Designing a minibinder against bacterial NAD synthetase

The target is a bacterial NH(3)-dependent NAD(+) synthetase, the enzyme that completes the synthesis of NAD(+).

Target sequence: MKPQNLHFDYGLVEAILVPFIRNEIRKFGFGSVVLGLSGGIDSAVVCELAVRALGVENVLALMMPYKTSSQESLDHAELMVDRLGIRYEIMPVTEVVDAFFATRPDASRLRRGNVMARSRMLCLYDVSARDGCLVLGTSNKTELMLGYGTMFGDMASAVNPIGDLYKTQIFGLARHLGIPAPLIDKPPSADLWEGQSDEADLGFSYEEVDQLLYMMLEERMDRDAILAEGIDSAFYQRVRSMVVRNQYKRMMPVIAKLSSRTPGIDFRYARDWQEVR

Starting binder, 72 residues: NEDVVQLWLEYQDNLYLDSDEADRRFIRRVEEFVEKYGAGDIDPTDGDPNLSEIEYYQRLAIKAVHRFLLPQ

The two are predicted to dock like this:
């Protein structure tokens, strides 16, 4: 199978995403943002774009470690803080998460990961209210399509600049933006337990799944065409199942449309309604 | 390419706006962009014959932007 080139012109991507952030934040009377800075590449890219859009004084990074979080992740998050000169706060989630599970000791890794992600969301939205700022999302297109994230956890945000970029494209954009090599070379991880790796958990590389997703979603190839390109049938079926099974996570929530002016679907307001603040 | 960035920004604003004047202005901008750069093989309908005029131009705009995002 010949790999498709799914890379963009990242200079043009930046030229679009910077004013997107600036305009969406300012459209509703805000001037600043908060985001989770995990030491992963996605949050590093969003943090860089936010500074380019709003200025260093208008970006706050939260580092929200749990007791099993690696020191490497914290060091890489600090590398971005030092690179950008932004303000940051460290808000450990250990006590909140451990208190929740104190009476639930048999909870699975899945449940523990979800509560951890939602505790971080709690911190972000509390700071949002405290400082009058909006939460920037750091979920990429690959994660959103596979449902690899926590509803109302790491998937929750007011504005998500990278949600239409595949993970492979995030690496390309990061190189274009000059993101430090330690973050680019690091294997993707949600940092949920010691030694956690996204690709080990998923059972495939991001490059492999992004190629398949591109065939399925962008080229809209059917099953027979995809298999003719040499894609393994079990791999195809697993990825397709993940995409279909997790549609509800992408709708958030699914709304029963009963009118032509449905919130989050096709309601739009007149330009003069944008008189805010 | 500034024209692409401006088309994308106007597309984004049109997602939130609901007035005849805004729609006419957007449609004109998309038509000017296509006249200047061509539409190529873009099919905004994706086989759906029931698109409204504004839906047609919204799809044309974002597909045109996407074509420019791809390597030449």
């Amino acid at each position: 199978m010949k790999p498709q080139n799914l890379h963009f012109d990242y200079g043009l991507v930046e030229a679009i995403l910077v004013p997107f952030i600036r305009n969406e934040i300012r459209k509703f009377g805000f001037g600043s943002v908060v985001l989770g800075l995990s030491g992963g590449i996605d949050s590093a890219v969003v943090c860089e774009l936010a500074v380019r859009a709003l200025g260093v004084e208008n970006v706050l990074a939260l580092m929200m470690p749990y007791k099993t979080s690696s020191q490497e992740s914290l060091d890489h998050a600090e590398l971005m803080v030092d690179r950008l000169g932004i303000r940051y706060e460290i808000m450990p989630v250990t006590e909140v998460v451990d208190a929740f599970f104190a009476t639930r000791p048999d909870a699975s890794r899945l449940r523990r990961g979800n509560v951890m992600a939602r505790s971080r969301m709690l911190c972000l939205y509390d700071v949002s209210a405290r400082d009058g700022c909006l939460v920037l999302g750091t979920s990429n297109k690959t994660e959103l399509m596979l449902g690899y994230g926590t509803m109302f956890g790491d998937m929750a945000s007011a504005v998500n600049p990278i949600g239409d970029l595949y993970k492979t494209q995030i690496f390309g954009l990061a190189r274009h933006l000059g993101i430090p090599a330690p973050l680019i070379d690091k294997p993707p991880s949600a940092d949920l337990w010691e030694g956690q790796s996204d690709e080990a958990d998923l059972g495939f590389s991001y490059e492999e799944v992004d190629q398949l997703l591109y065939m399925m979603l962008e080229e809209r190839m059917d099953r027979d065409a995809i298999l003719a390109e040499g894609i393994d049938s079990a791999f195809y079926q697993r990825v397709r199942s993940m995409v279909v099974r997790n549609q509800y996570k992408r709708m958030m929530p699914v709304i029963a449309k009963l009118s032509s002016r449905t919130p989050g679907i096709d309601f739009r307001y007149a330009r003069d309604w944008q008189e805010v603040r | 390419n500034e024209d692409v960035v401006q088309l994308w920004l106007e597309y984004q604003d049109n997602l939130y706006l609901d007035s005849d004047e805004a729609d006419r202005r957007f449609i004109r901008r998309v038509e000017e962009f296509v006249e200047k750069y061509g539409a190529g093989d873009i099919d905004p309908t994706d086989g759906d014959p029931n698109l409204s005029e504004i839906e047609y131009y919204q799809r044309l705009a974002i597909k045109a932007v996407h074509r420019f995002l791809l390597p030449q």

The site includes a target helix bearing Leu12, Ala15, Ile16, Pro19, Phe20 and Glu24, and the loop before it, with Phe8 and Asp9. Nearby lie the target's Tyr214, Glu218 and arginines 220, 261, 268 and 271.

All structures and binding effects here, however plausible, are computed and have not been measured. Each variant is built on the working design, the best so far, and compared with it.

Variant 1. Binder Leu69, in helix 3, rests against target Phe8, Leu12 and Val13 and forms a backbone-to-backbone hydrogen bond with Asp9. Which way does predicted affinity move with Leu69Thr? Result: Downward. No reliable bound arrangement emerges. Threonine is shorter and more polar, so it probably cannot fill this greasy patch as leucine does. The starting binder remains the working design.

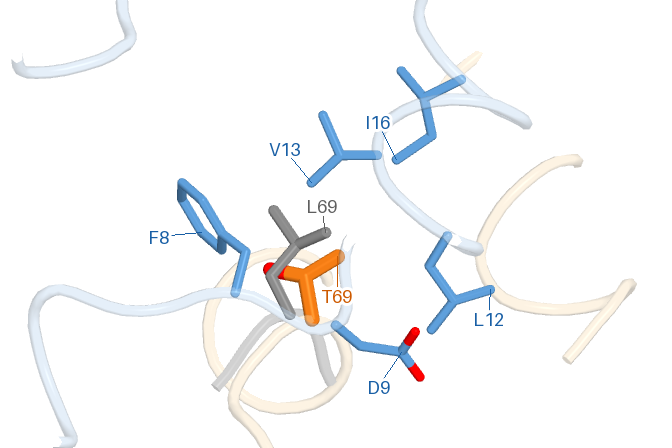
Leu69Thr beside target Phe8, Asp9, Leu12 and Val13, with the old side chain gray, the new one orange and target residues blue. In every panel, a dashed line is a polar contact in that particular model; a bond that most other predictions lack is treated as absent in the text.

Variant 2. Binder Gln12, in helix 1, lies against target Phe20, while His66, in helix 3, lies against target Phe8. Does a variant with Gln12Asn and His66Arg outperform the working design? Result: Yes, it is predicted to bind better. Asn12 hydrogen-bonds to target Glu24, and Arg66 reaches target Tyr214 with a hydrogen bond and Glu218 with a salt bridge. Pairing with these polar groups plausibly helps, though neither replacement can be credited alone. Both enter the working design.

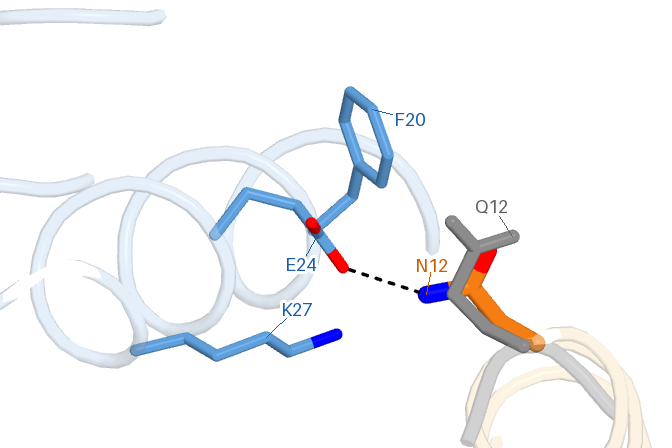
Gln12Asn beside target Phe20, Glu24 and Lys27.

Variant 3. Binder Leu9, in helix 1, touches target Pro19, and the loop residue Asp46 forms a salt bridge with target Arg220. Should the combination of Leu9Trp and Asp46Glu be avoided? Result: Yes, predicted binding drops sharply. Glu46 keeps the salt bridge, but Trp9 lies against target Asn23 instead of Pro19, and binder Tyr16 gains contact with target Glu24. The bulky indole may be a poor fit over the proline, although the two replacements are not separated. Neither is kept.

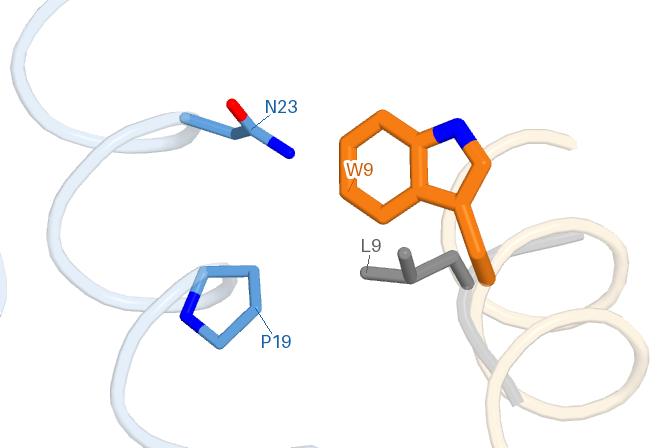
Leu9Trp beside target Pro19 and Asn23.

Variant 4. Binder Arg66 pairs with target Tyr214 and Glu218, and Leu69 covers target Phe8, Leu12 and Val13. Do Arg66His and Leu69Trp make the binder stick better? Result: No, predicted binding is much worse. The binder finds no dependable position on the target. Histidine is compatible with docking in the starting design, so suspicion falls on tryptophan crowding the leucine's space, perhaps compounded by losing the arginine's salt bridge. Both are discarded.

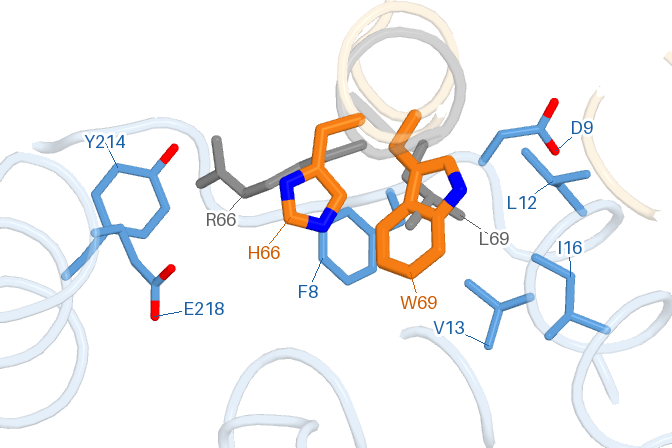
Arg66His and Leu69Trp with target Phe8, Leu12, Val13, Tyr214 and Glu218.

Variant 5. Binder Leu17, in the loop after helix 1, leans on target Arg271, while Gln58, in helix 3, only grazes target Arg268. Do Leu17Glu and Gln58Arg favour or disfavour binding? Result: They favour it in the prediction. Glu17 stays against Arg271 and adds a salt bridge, whereas Arg58 makes no consistent target contact. Matching an acid to this arginine-rich loop is the likelier explanation, but it is not tested alone. Both join the working design.

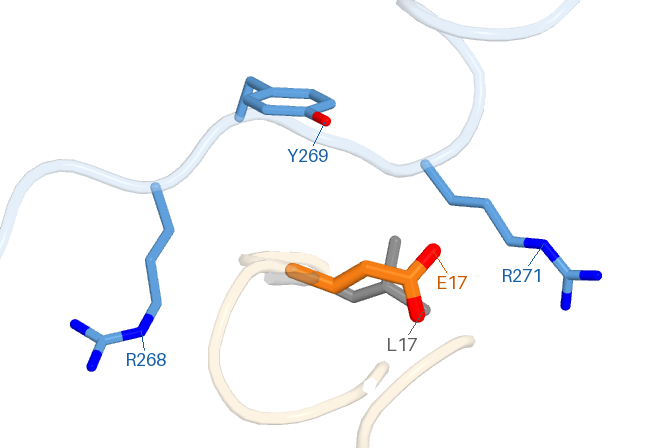
Leu17Glu beside target Arg268, Tyr269 and Arg271.

Variant 6. Binder Trp8, in helix 1, sits on target Ile16 and Phe20. Where does predicted affinity go with Trp8Tyr? Result: It stays about where it is. Tyrosine touches the same two residues, suggesting that either aromatic side chain is broad enough to cover this hydrophobic surface. The working design keeps tryptophan.

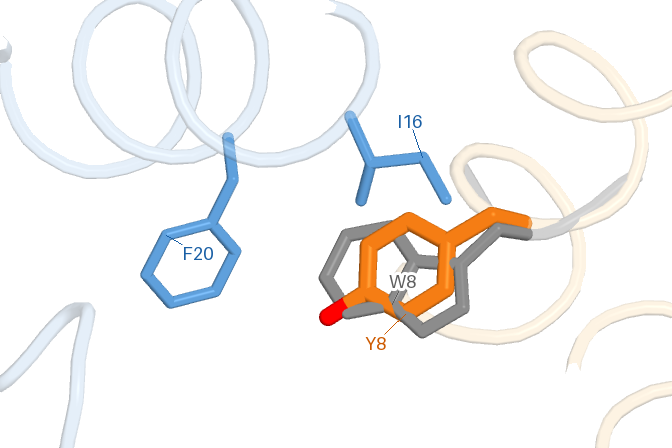
Trp8Tyr beside target Ile16 and Phe20.

Variant 7. In binder helix 1, Val5 meets target Ala15, and Trp8 spans target Ile16 and Phe20. Does a variant with Val5Met and Trp8Val beat the working design? Result: No, it is predicted to fall far short. Met5 contacts Pro19 instead of Ala15, Val8 reaches only Ile16, and binder Asn12 loses its hydrogen bond to target Glu24. A small side chain at position 8 and a long one at position 5 may together unsettle the helix's fit. Neither is adopted.

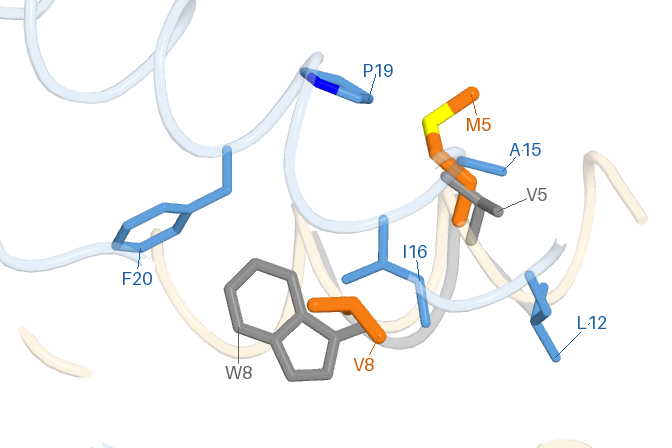
Val5Met and Trp8Val with target Ala15, Ile16, Pro19 and Phe20.

Variant 8. Binder Val5 nestles against the small side chain of target Ala15. Is Val5Glu a replacement to avoid? Result: Yes, predicted binding falls steeply. The modelling yields no convincing complex. Glutamate probably brings a charge onto a nonpolar surface that cannot repay the cost of shedding its water. Valine stays.

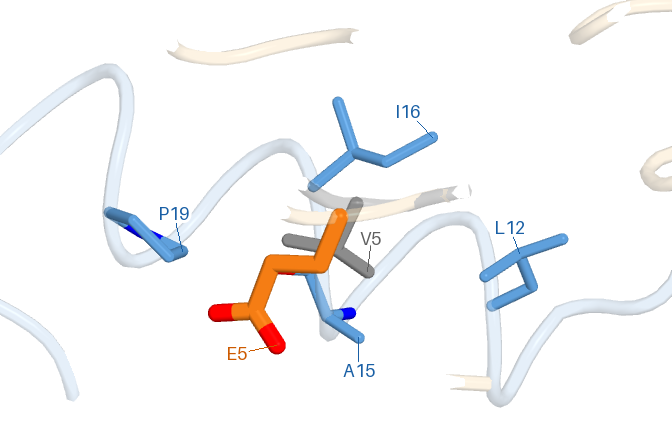
Val5Glu beside target Leu12, Ala15, Ile16 and Pro19.

Variant 9. Binder Leu70, in the tail after helix 3, touches target Phe8. Does Leu70His tighten the binder's hold? Result: No, predicted binding is roughly unchanged. His70 retains Phe8, touches target Asn5 and hydrogen-bonds to the backbone of target His7; binder Pro71 also meets Phe8. At this edge of the site, the new hydrogen bond may simply replace one made with water. Leucine is retained.

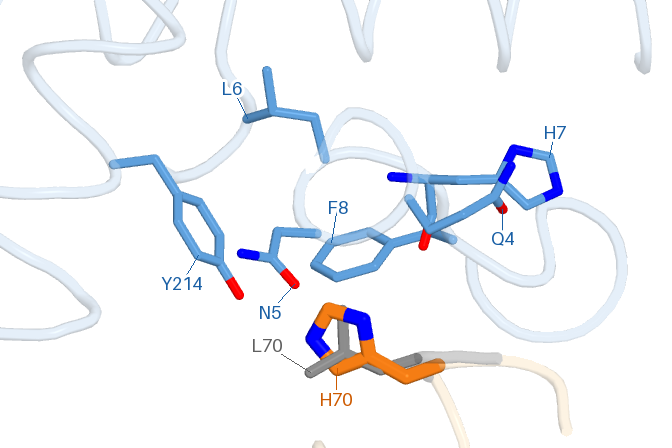
Leu70His beside target Asn5, His7 and Phe8.

Variant 10. Binder Asp46 lies against target Arg220 and pairs with its charge. Does Asp46Phe help or hinder binding? Result: It is predicted to do neither. Phe46 still rests on the arginine, without a salt bridge. Either that bridge contributes little or the ring's contact makes up for it. The working design keeps aspartate.

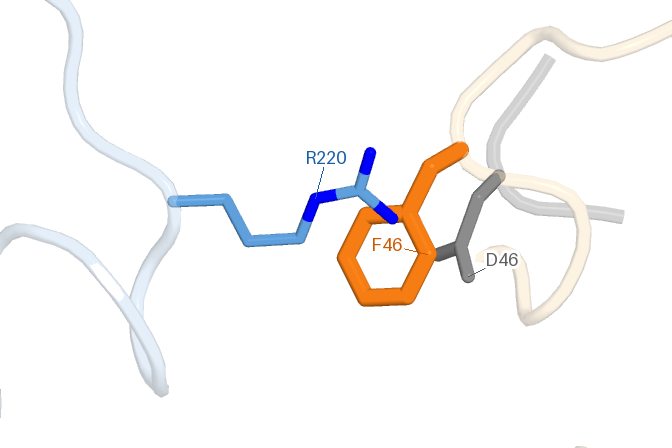
Asp46Phe beside target Arg220.

Variant 11. The binder's loop residue Asp18 forms a salt bridge with target Arg261 and touches Arg268, while Asp46 pairs with target Arg220. In which direction do Asp18Glu and Asp46His shift predicted affinity? Result: Downward. Glu18 keeps both contacts, and His46 trades the salt bridge for a hydrogen bond. Since position 46 tolerates losing its charge in variant 10, the longer acid at position 18 may be responsible, but the contacts do not settle this. Both are dropped.

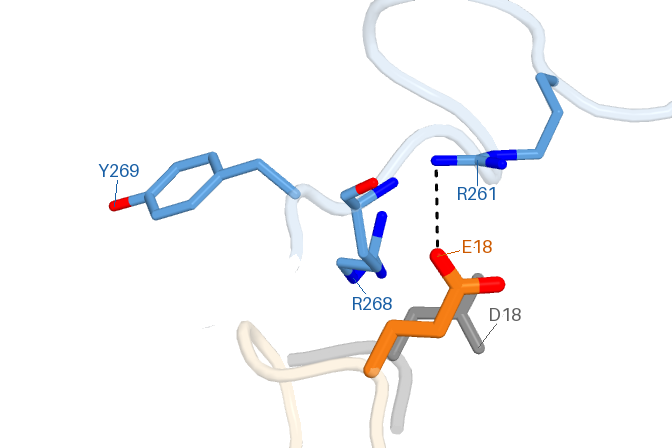
Asp18Glu beside target Arg261, Arg268 and Tyr269.

Variant 12. Binder Ala39 sits in a loop and has no lasting contact with the target. Does the Ala39Leu variant outperform the working design? Result: Yes, its predicted binding is better. Leu39 makes no steady contact either. Elsewhere, binder Asp13 gains a salt bridge with target Arg271, and Leu69 loses contact with target Val13. An indirect effect through the binder's own fold is possible, but the contacts offer no clear explanation. Ala39Leu is carried forward.

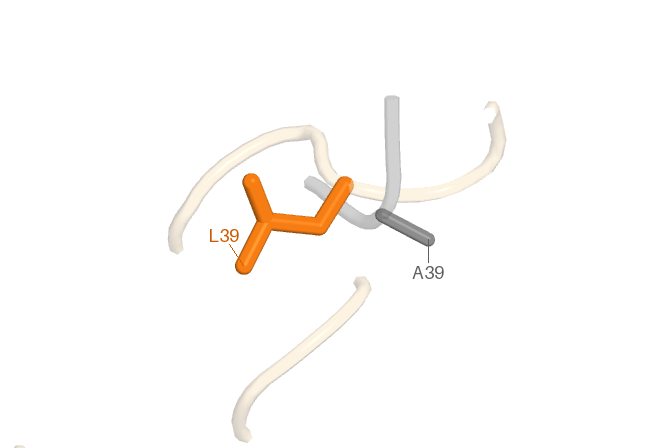
Ala39Leu, with no target residue near enough to be drawn.

Variant 13. With Leu39 in place, binder Trp8 still covers target Ile16 and Phe20. Should Trp8Tyr be avoided in this setting? Result: Not necessarily; it is predicted to be neutral. Tyr8 keeps both contacts, again suggesting that a single ring suffices. Binder Leu69 regains target Val13 and Asp13 loses its bridge to target Arg271, so that bridge is a doubtful explanation for the gain in variant 12. Tryptophan remains.

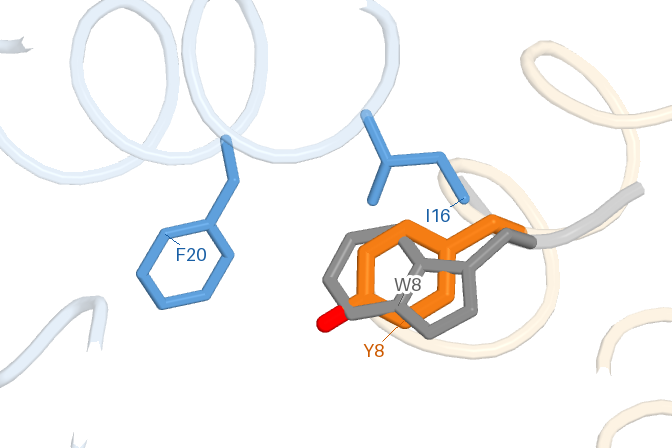
Trp8Tyr with target Ile16 and Phe20.

Variant 14. Binder Trp8 contacts target Ile16 and Phe20, and Asp46 is paired with target Arg220. Do Trp8Tyr and Asp46Gln together make the binder stick better? Result: No, predicted binding holds about level. Tyr8 covers the same residues, binder Leu69 again reaches target Val13, and Gln46 hardly meets Arg220. As Trp8Tyr alone is neutral, the Arg220 pairing appears dispensable. The working design is unchanged.

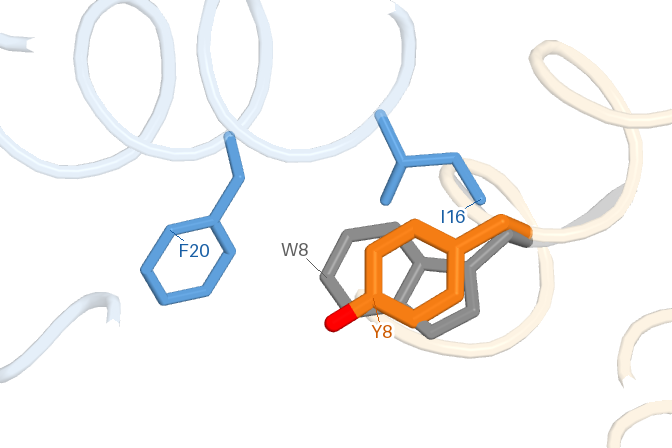
Trp8Tyr against target Ile16 and Phe20.

Variant 15. Binder Phe68, in helix 3, only brushes target Asp9 and Leu12. Is Phe68Ile favourable or unfavourable? Result: It is predicted to be unfavourable. Ile68 just skims Leu12. New contacts elsewhere, from binder Asp18 to target Tyr269, Arg66 to target Tyr214 and Leu69 to target Ile16, do not account for a loss, nor does binder Asp13 moving away from the like-charged target Glu24. Phenylalanine may support the binder's own packing, or suit a helix better than beta-branched isoleucine. It stays.

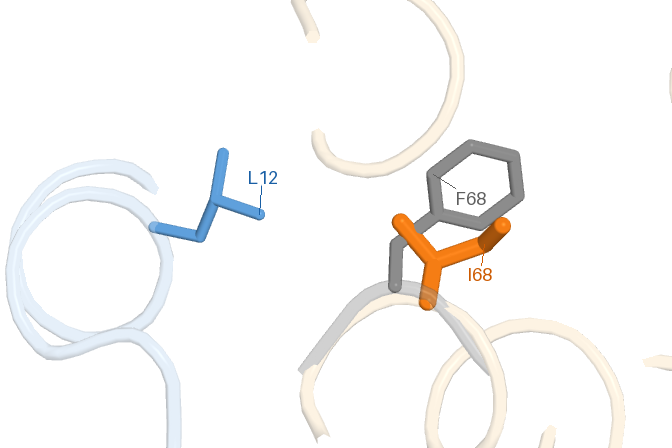
Phe68Ile beside target Leu12.

Variant 16. Binder Asp13, in helix 1, forms salt bridges with target Lys27 and Arg271 but lies near the like charge of Glu24; binder Leu70 touches target Phe8. How does predicted affinity respond to Asp13Glu and Leu70Gln? Result: It hardly moves. Glu13 keeps Lys27 and remains near Glu24, but loses Arg271. Gln70 keeps Phe8 and hydrogen-bonds to target Tyr214 and the backbone of Asn5, while binder Leu69 regains target Val13. The changes may offset one another, or each may matter little. Neither is taken up.

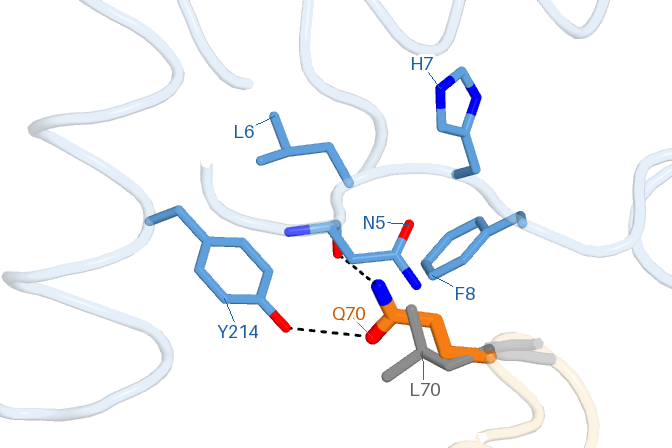
Leu70Gln beside target Asn5, Phe8 and Tyr214.

Variant 17. In binder helix 1, Leu9 rests on target Pro19, while Asn14 now has no regular partner on the target. Does a variant with Leu9Gln and Asn14Glu surpass the working design? Result: No, it is predicted to bind less well. Gln9 only grazes target Pro19 and Asn23, and Glu14 scarcely reaches target Arg268. Binder Asp13 loses its bridge to target Arg271 and moves away from Glu24, while Asp18 and Leu70 pick up target Tyr269 and Leu6, respectively. Losing the snug nonpolar contact on Pro19 is a plausible cause, though it is not isolated. Both are set aside.

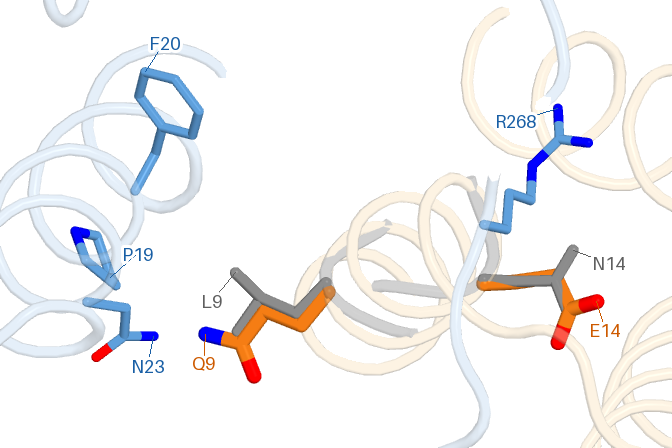
Leu9Gln and Asn14Glu with target Pro19, Asn23 and Arg268.

The best design overall is variant 12, which carries Gln12Asn, Leu17Glu, Ala39Leu, Gln58Arg and His66Arg. It is predicted to bind far better than the starting binder, with a confidently modelled interface.

Final sequence: NEDVVQLWLEYNDNLYEDSDEADRRFIRRVEEFVEKYGLGDIDPTDGDPNLSEIEYYRRLAIKAVRRFLLPQ

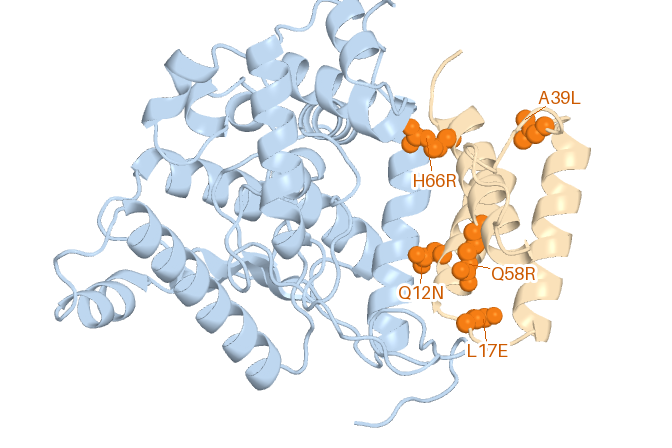
The whole final complex, with the target pale blue, the binder pale orange and side chains that differ from the start as orange spheres.

What does this target want from a binder? The predictions favor a hydrophobic centre with closely fitted side chains. Binder Val5 sits on target Ala15, Leu9 on Pro19, and Leu69 on Phe8 and Leu12, while position 8 needs an aromatic, tryptophan or tyrosine, across target Ile16 and Phe20. Binder Val4 also touches target Leu12 but is never varied.

Around that centre, the predictions favor complementary polar groups: binder Asn12 for target Glu24, Glu17 for Arg271, Asp18 for Arg261 and Arg66 for Glu218. The evidence for these comes from paired replacements, and Arg58, which arrives with Glu17 and ends up near the like-charged target Arg268, has no demonstrated benefit. Binder Leu39 and Phe68 are favored despite little or no direct contact, while positions 46 and 70 accept several kinds of side chain.

The clearest things to avoid, by these predictions, are glutamate at binder position 5, threonine at 69 and isoleucine at 68. Paired replacements also warn against tryptophan at 9 or 69, methionine at 5, valine at 8, glutamine at 9 and glutamate at 18.